# Reshaping a nanobody against a Halodesulfovibrio DUF2442 protein

The starting design is a 126-residue nanobody (VHH), posed with all three CDR loops against a DUF2442 domain-containing protein from Halodesulfovibrio. The target sequence may be just one domain of that protein. All structures and binding effects described here come from computation, not experiment.

Target: MEQVHQQKAAKMPPFTKYTYSREGIDCVLFFDEKRKWRITINGITPDAKFKKPDTCLEELVANEVMTAWGVGSEILALVPIELDLWERHKA

Starting design: QVQLVESGGGLVQPGGSLRLSCAASGSLRDIQVVGWYRQAPGKQRELVAHITINGKTDYADSVKGRFTISRDNAKNTVYLQMNSLKPEDTAVYYCNELRAYYSGGSYYLGENDGSWGQGTQVTVSS

Residues are numbered sequentially along each chain, not by an antibody scheme. The binder's CDR1 reaches target strand residues Y20 and R22. CDR2 lies along the target's L76–P80 stretch, where a helix ends, and CDR3 meets target G24 and I75. Each candidate makes its swaps in the working design, the best binder so far, and is compared with it.

## 1. D30N+Y107R

Problem: Binder D30 in CDR1 forms a salt bridge with target R22. Y107 in CDR3 rests on target I75 and hydrogen-bonds to the G24 backbone. Would D30N+Y107R make the complex more or less stable?

Solution: Less stable, by prediction, and no reliable pose emerges. Arginine may suit the nonpolar I75 surface poorly, but the two swaps cannot be judged separately.

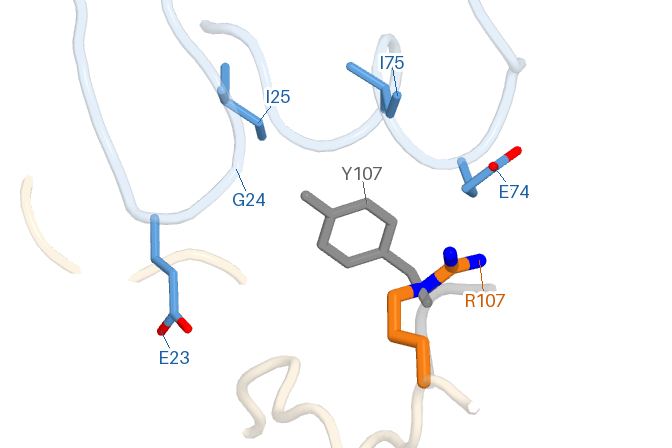
Y107R, overlaid on the earlier pose near target G24, I25 and I75, with the old side chain gray, the new one orange and target residues blue. Dashes in these pictures mark polar contacts in a single prediction; only those that persist from model to model count as bonds in the text.

## 2. D30N+I53V

Problem: Binder D30 pairs with target R22, while I53 in CDR2 nestles against target L78, P80 and L85. Is D30N+I53V expected to keep, gain or lose binding?

Solution: It is expected to lose binding, and its placement is uncertain. Valine is one carbon smaller and may fill the hydrophobic patch less well, though D30N could also contribute.

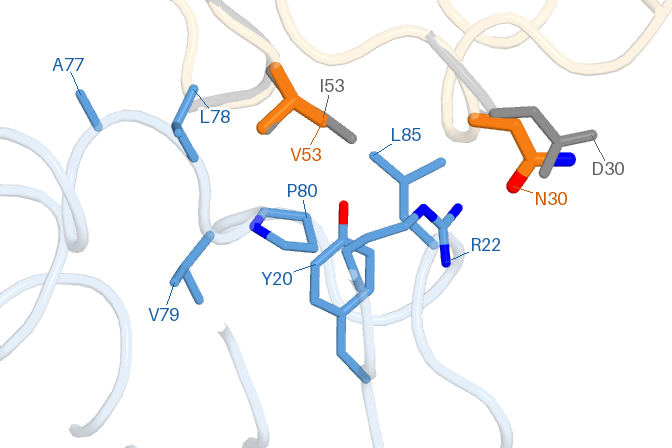
D30N+I53V, overlaid on the earlier pose beside target R22, L78, P80 and L85.

## 3. T52V+I53L

Problem: Binder T52 in CDR2 touches target A77 and hydrogen-bonds to its backbone, and I53 covers target L78, P80 and L85. Is T52V+I53L likely to hurt the interaction?

Solution: Yes, the prediction is that it does, with no dependable pose. Valine mimics threonine's shape but lacks its hydroxyl, and leucine branches differently from isoleucine. Either change could spoil a close fit.

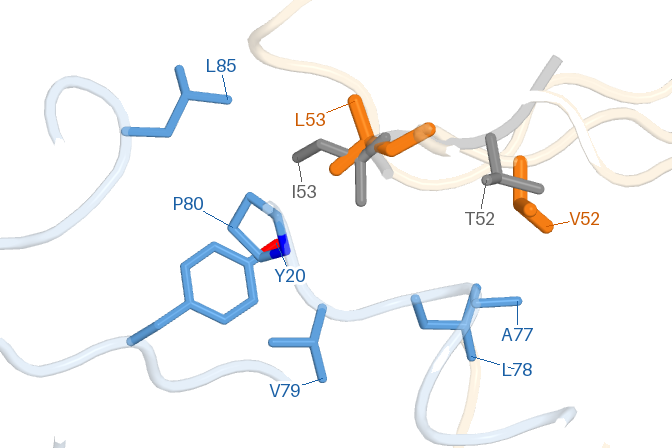
T52V+I53L near target A77, L78, P80 and L85.

## 4. D30N+T52N

Problem: Binder D30 meets target R22, and T52 bonds to the target's A77 backbone. Does D30N+T52N make the binder stickier?

Solution: No, it is predicted to be less sticky, and its position is unresolved. Asparagine can hydrogen-bond, but perhaps not with the geometry that position 52 needs. Its effect is not separated from that of D30N.

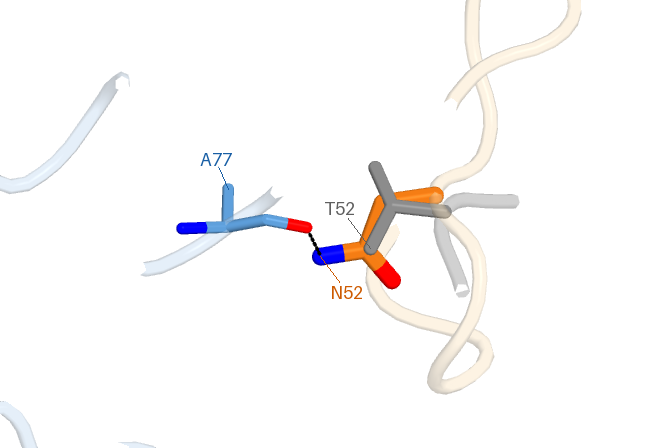
T52N beside target A77.

## 5. Q32P

Problem: Binder Q32 in CDR1 hydrogen-bonds to target Y20 and the L78 backbone, and lies against R22 and L78. Does Q32P strengthen or weaken the complex?

Solution: It weakens the modelled complex, leaving no trustworthy pose. Proline has neither glutamine's reach nor its side-chain amide, so it probably cannot link the target's strand and helix. It may also distort the binder's backbone.

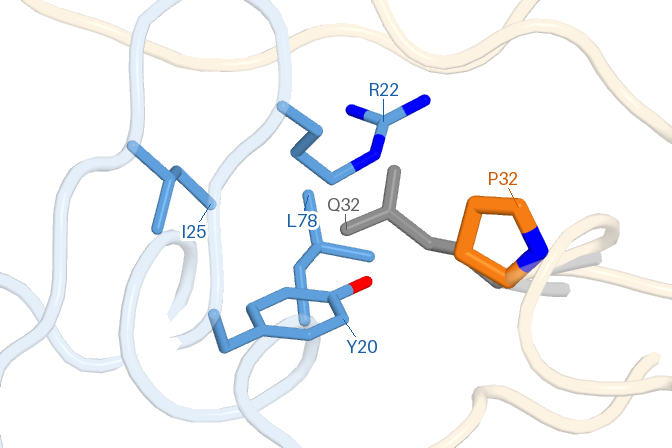
Q32P near target Y20, R22 and L78.

## 6. Q32L+D58N

Problem: Binder Q32 bridges target Y20 and L78, whereas D58 in CDR2 has no lasting target contact. With Q32L+D58N, would the complex be more or less stable?

Solution: Less stable, as computed, and without a settled pose. Leucine offers bulk but no side-chain hydrogen bonds. That fits a need for glutamine's amide, although D58N is not tested alone.

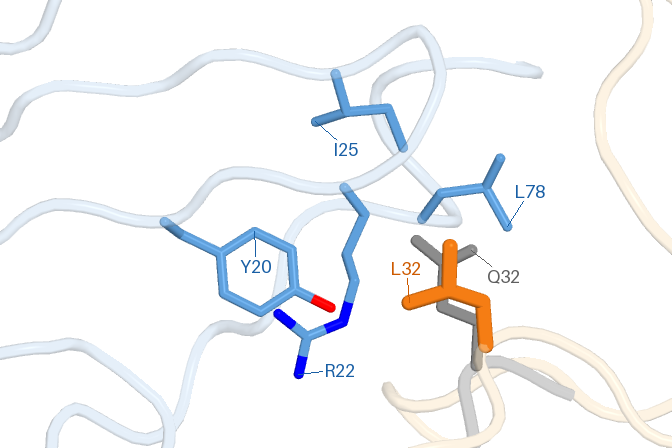
Q32L near target Y20, R22 and L78.

## 7. Y107I

Problem: Binder Y107 leans on target I75 and bonds to the G24 backbone. Should the Y107I candidate keep, gain or lose binding?

Solution: It is predicted to gain binding and becomes the working design. I107 gives up the hydrogen bond but packs against target I25, I75 and L78, and binder R29 gains a hydrogen bond to the target's D84 backbone. A compact, branched hydrocarbon seems to fit this nonpolar cluster better than tyrosine's ring.

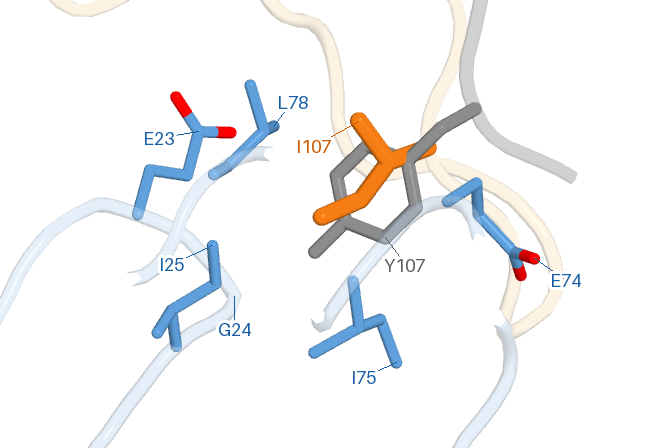
Y107I among target G24, I25, I75 and L78.

## 8. T52N+A100E

Problem: Binder T52 bonds to the target's A77 backbone and now touches both A77 and L78. A100 in CDR3 only grazes target E23 and L78. Is T52N+A100E likely to hurt the interaction?

Solution: Yes, the predicted harm is large, and the pose is uncertain. Glutamate may be unwelcome between acidic E23 and nonpolar L78, but T52N could account for some or all of the loss.

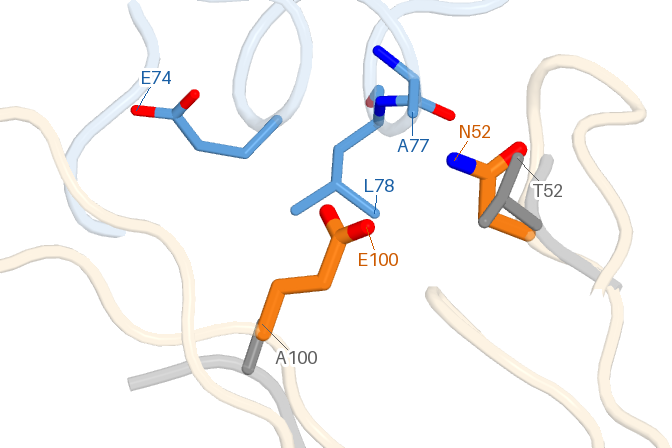
T52N+A100E, overlaid on the earlier pose near target E74, A77 and L78.

## 9. I107R

Problem: Binder I107 sits among target I25, I75 and L78. Does I107R make the binder stickier?

Solution: No, it is predicted to be much less sticky, with no reliable placement. Pushing a charge into this hydrophobic cluster is probably costly, even with target E23 and E74 nearby.

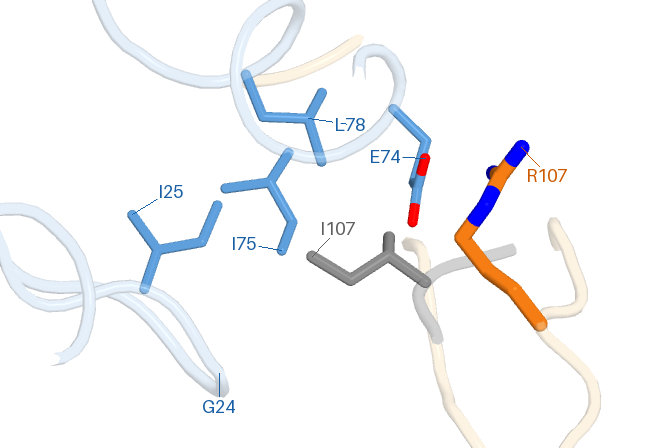
I107R, overlaid on the earlier pose near target I25, E74, I75 and L78.

## 10. D30G+A100P

Problem: Binder D30 holds its salt bridge to target R22, and A100 brushes target E23 and L78. Does D30G+A100P strengthen or weaken the complex?

Solution: It strengthens the modelled complex, and both swaps are carried forward. P100 packs against L78, while G30 scarcely reaches R22. Proline may add nonpolar contact and steady CDR3, though neither swap can take sole credit. The salt bridge appears dispensable here, so its removal need not explain the earlier D30N results.

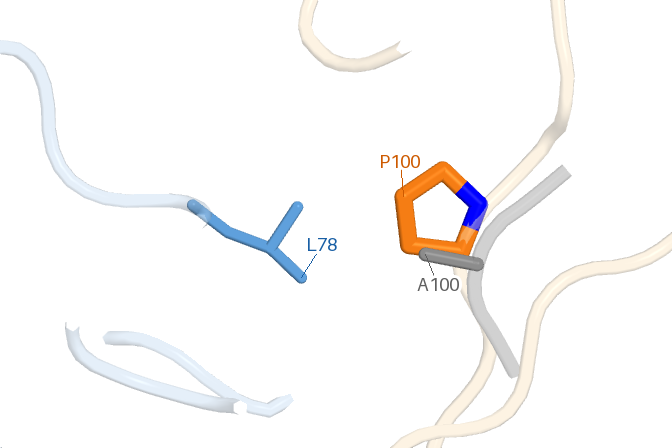
A100P beside target L78.

## 11. Y101R

Problem: Binder Y101 in CDR3 makes only faint contact with target E23. Would Y101R leave the complex more or less stable?

Solution: Much less stable, according to the prediction, and no convincing pose is found. Arginine near a glutamate looks attractive on paper, and the contacts do not explain the loss.

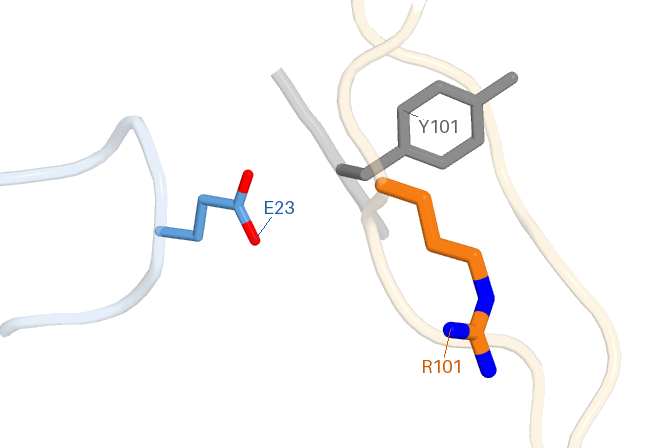
Y101R, overlaid on the earlier pose beside target E23.

## 12. T52Q

Problem: Binder T52 packs against target A77 and L78 and bonds to the A77 backbone. Is T52Q expected to keep, gain or lose binding?

Solution: It is expected to lose a great deal. Q52 still touches A77, but the hydrogen bond and L78 contact disappear. Its neighbours rearrange: binder K56 leaves A77, I53 reaches target V79, and N54 meets target L76 and bonds to the V61 backbone. Glutamine is probably too long for a spot that suits threonine's short reach.

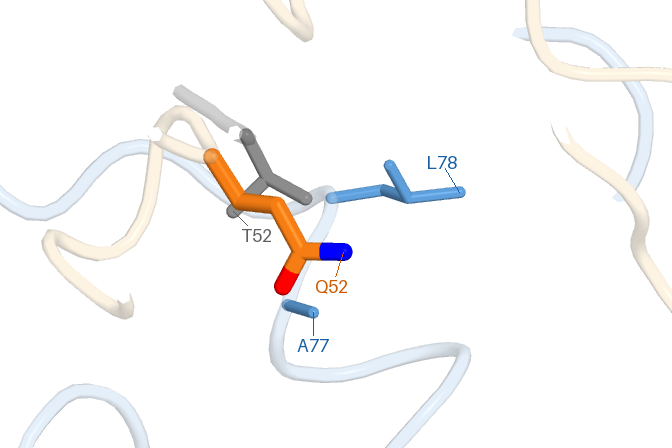
T52Q beside target A77 and L78.

## 13. L28I+G55R

Problem: Neither binder L28 in CDR1 nor G55 in CDR2 has a steady hold on the target. Is L28I+G55R likely to hurt the interaction?

Solution: No, it is predicted to help, and this candidate becomes the working design. R55 forms a salt bridge with E82 in a target loop, while I28 still has no consistent contact. The new charge pair is the likelier cause, although the swaps are only tested together.

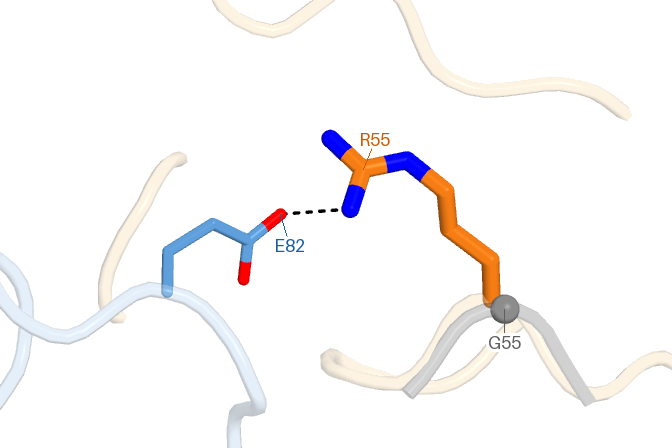
G55R beside target E82.

## 14. I53V+P100G

Problem: Binder I53 covers target L78, P80 and L85, and P100 presses on L78. Does I53V+P100G make the binder stickier?

Solution: No, the model makes it far less sticky. V53 touches target L78, V79 and P80 but misses L85, and G100 only skims E23 and L78. Binder L109 picks up L78, while Q32 loses its bond to target Y20. Shrinking both side chains probably loosens the packing, and glycine may make CDR3 floppier.

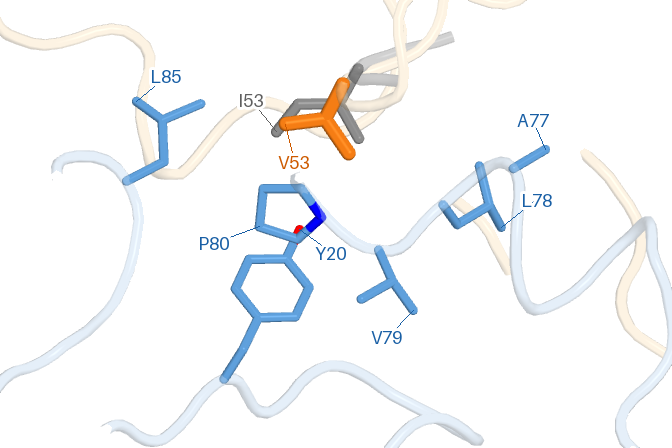
I53V near target L78, V79, P80 and L85.

## 15. I53M+N54D

Problem: Binder I53 fills the target's L78, P80 and L85 patch. N54 in CDR2 bonds to the target's L76 backbone, rests on A77 and shares a backbone-to-backbone hydrogen bond with it. Does I53M+N54D strengthen or weaken the complex?

Solution: It weakens it greatly in the prediction, and the pose is in doubt. Aspartate cannot donate a side-chain hydrogen bond and may be repelled by carbonyls at the helix end. Flexible methionine could also fit less snugly.

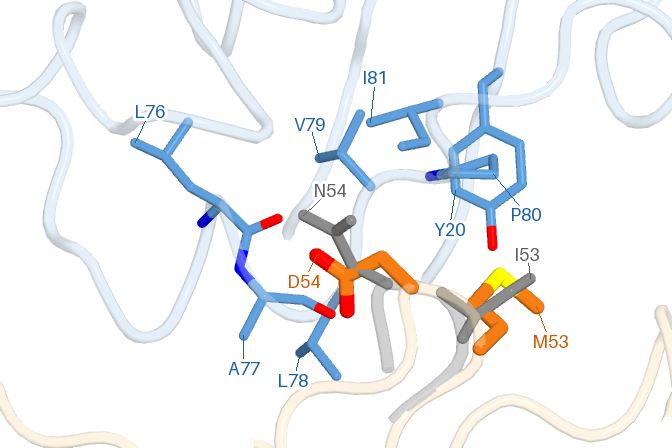
I53M+N54D, overlaid on the earlier pose along target L76, A77, L78 and P80.

## 16. Y101G

Problem: Binder Y101 lies just within reach of target E23. Would Y101G make the complex more or less stable?

Solution: Less stable, by prediction. G101 grazes E23 much as tyrosine does, so the contacts offer no explanation. Since arginine also fares poorly, tyrosine may help shape CDR3.

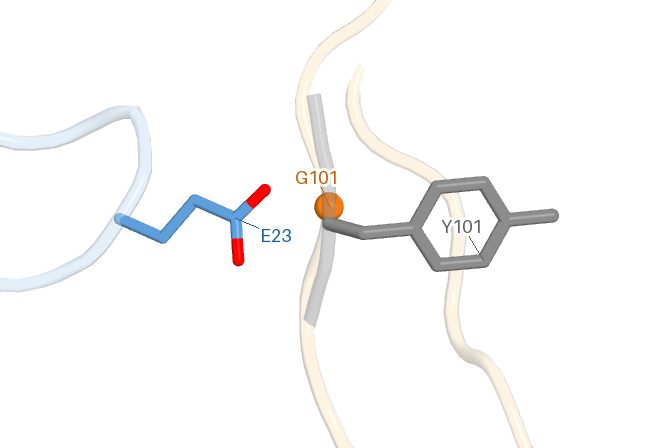
Y101G beside target E23.

## What this target wants from a binder

The best design is candidate 13, carrying L28I+D30G+G55R+A100P+Y107I. It is predicted to bind far better than the starting design, with moderate confidence in the modelled interface.

Final design: QVQLVESGGGLVQPGGSLRLSCAASGSIRGIQVVGWYRQAPGKQRELVAHITINRKTDYADSVKGRFTISRDNAKNTVYLQMNSLKPEDTAVYYCNELRPYYSGGSIYLGENDGSWGQGTQVTVSS

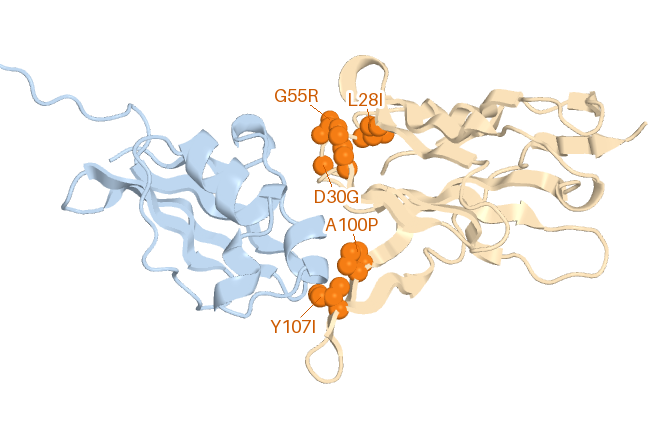
The final complex, with the target pale blue, the binder pale orange and side chains that differ from the start as orange spheres.

The predictions favor nonpolar packing around target L78. Binder I53 covers L78, P80 and L85, P100 rests on L78, and I107 meets G24, I25 and L78, with Y102 also against G24. The evidence for isoleucine at 107 is direct, while that for positions 53 and 100 comes from paired swaps.

They also favor well-placed hydrogen bonds: binder Q32's amide between target Y20 and the L78 backbone, T52's short hydroxyl side chain at the A77 backbone, and N54's amide at the L76 backbone. Around this core, positive binder residues meet target acids, R29 with D84, R55 with E82 and K56 with E64. An acid at binder position 30 appears optional.

The predictions argue against arginine at binder position 107, proline at 32, glutamine at 52, and arginine or glycine in place of Y101. Paired swaps also counsel caution with other changes at 32 and 52–54, asparagine at 30, and glutamate or glycine at 100.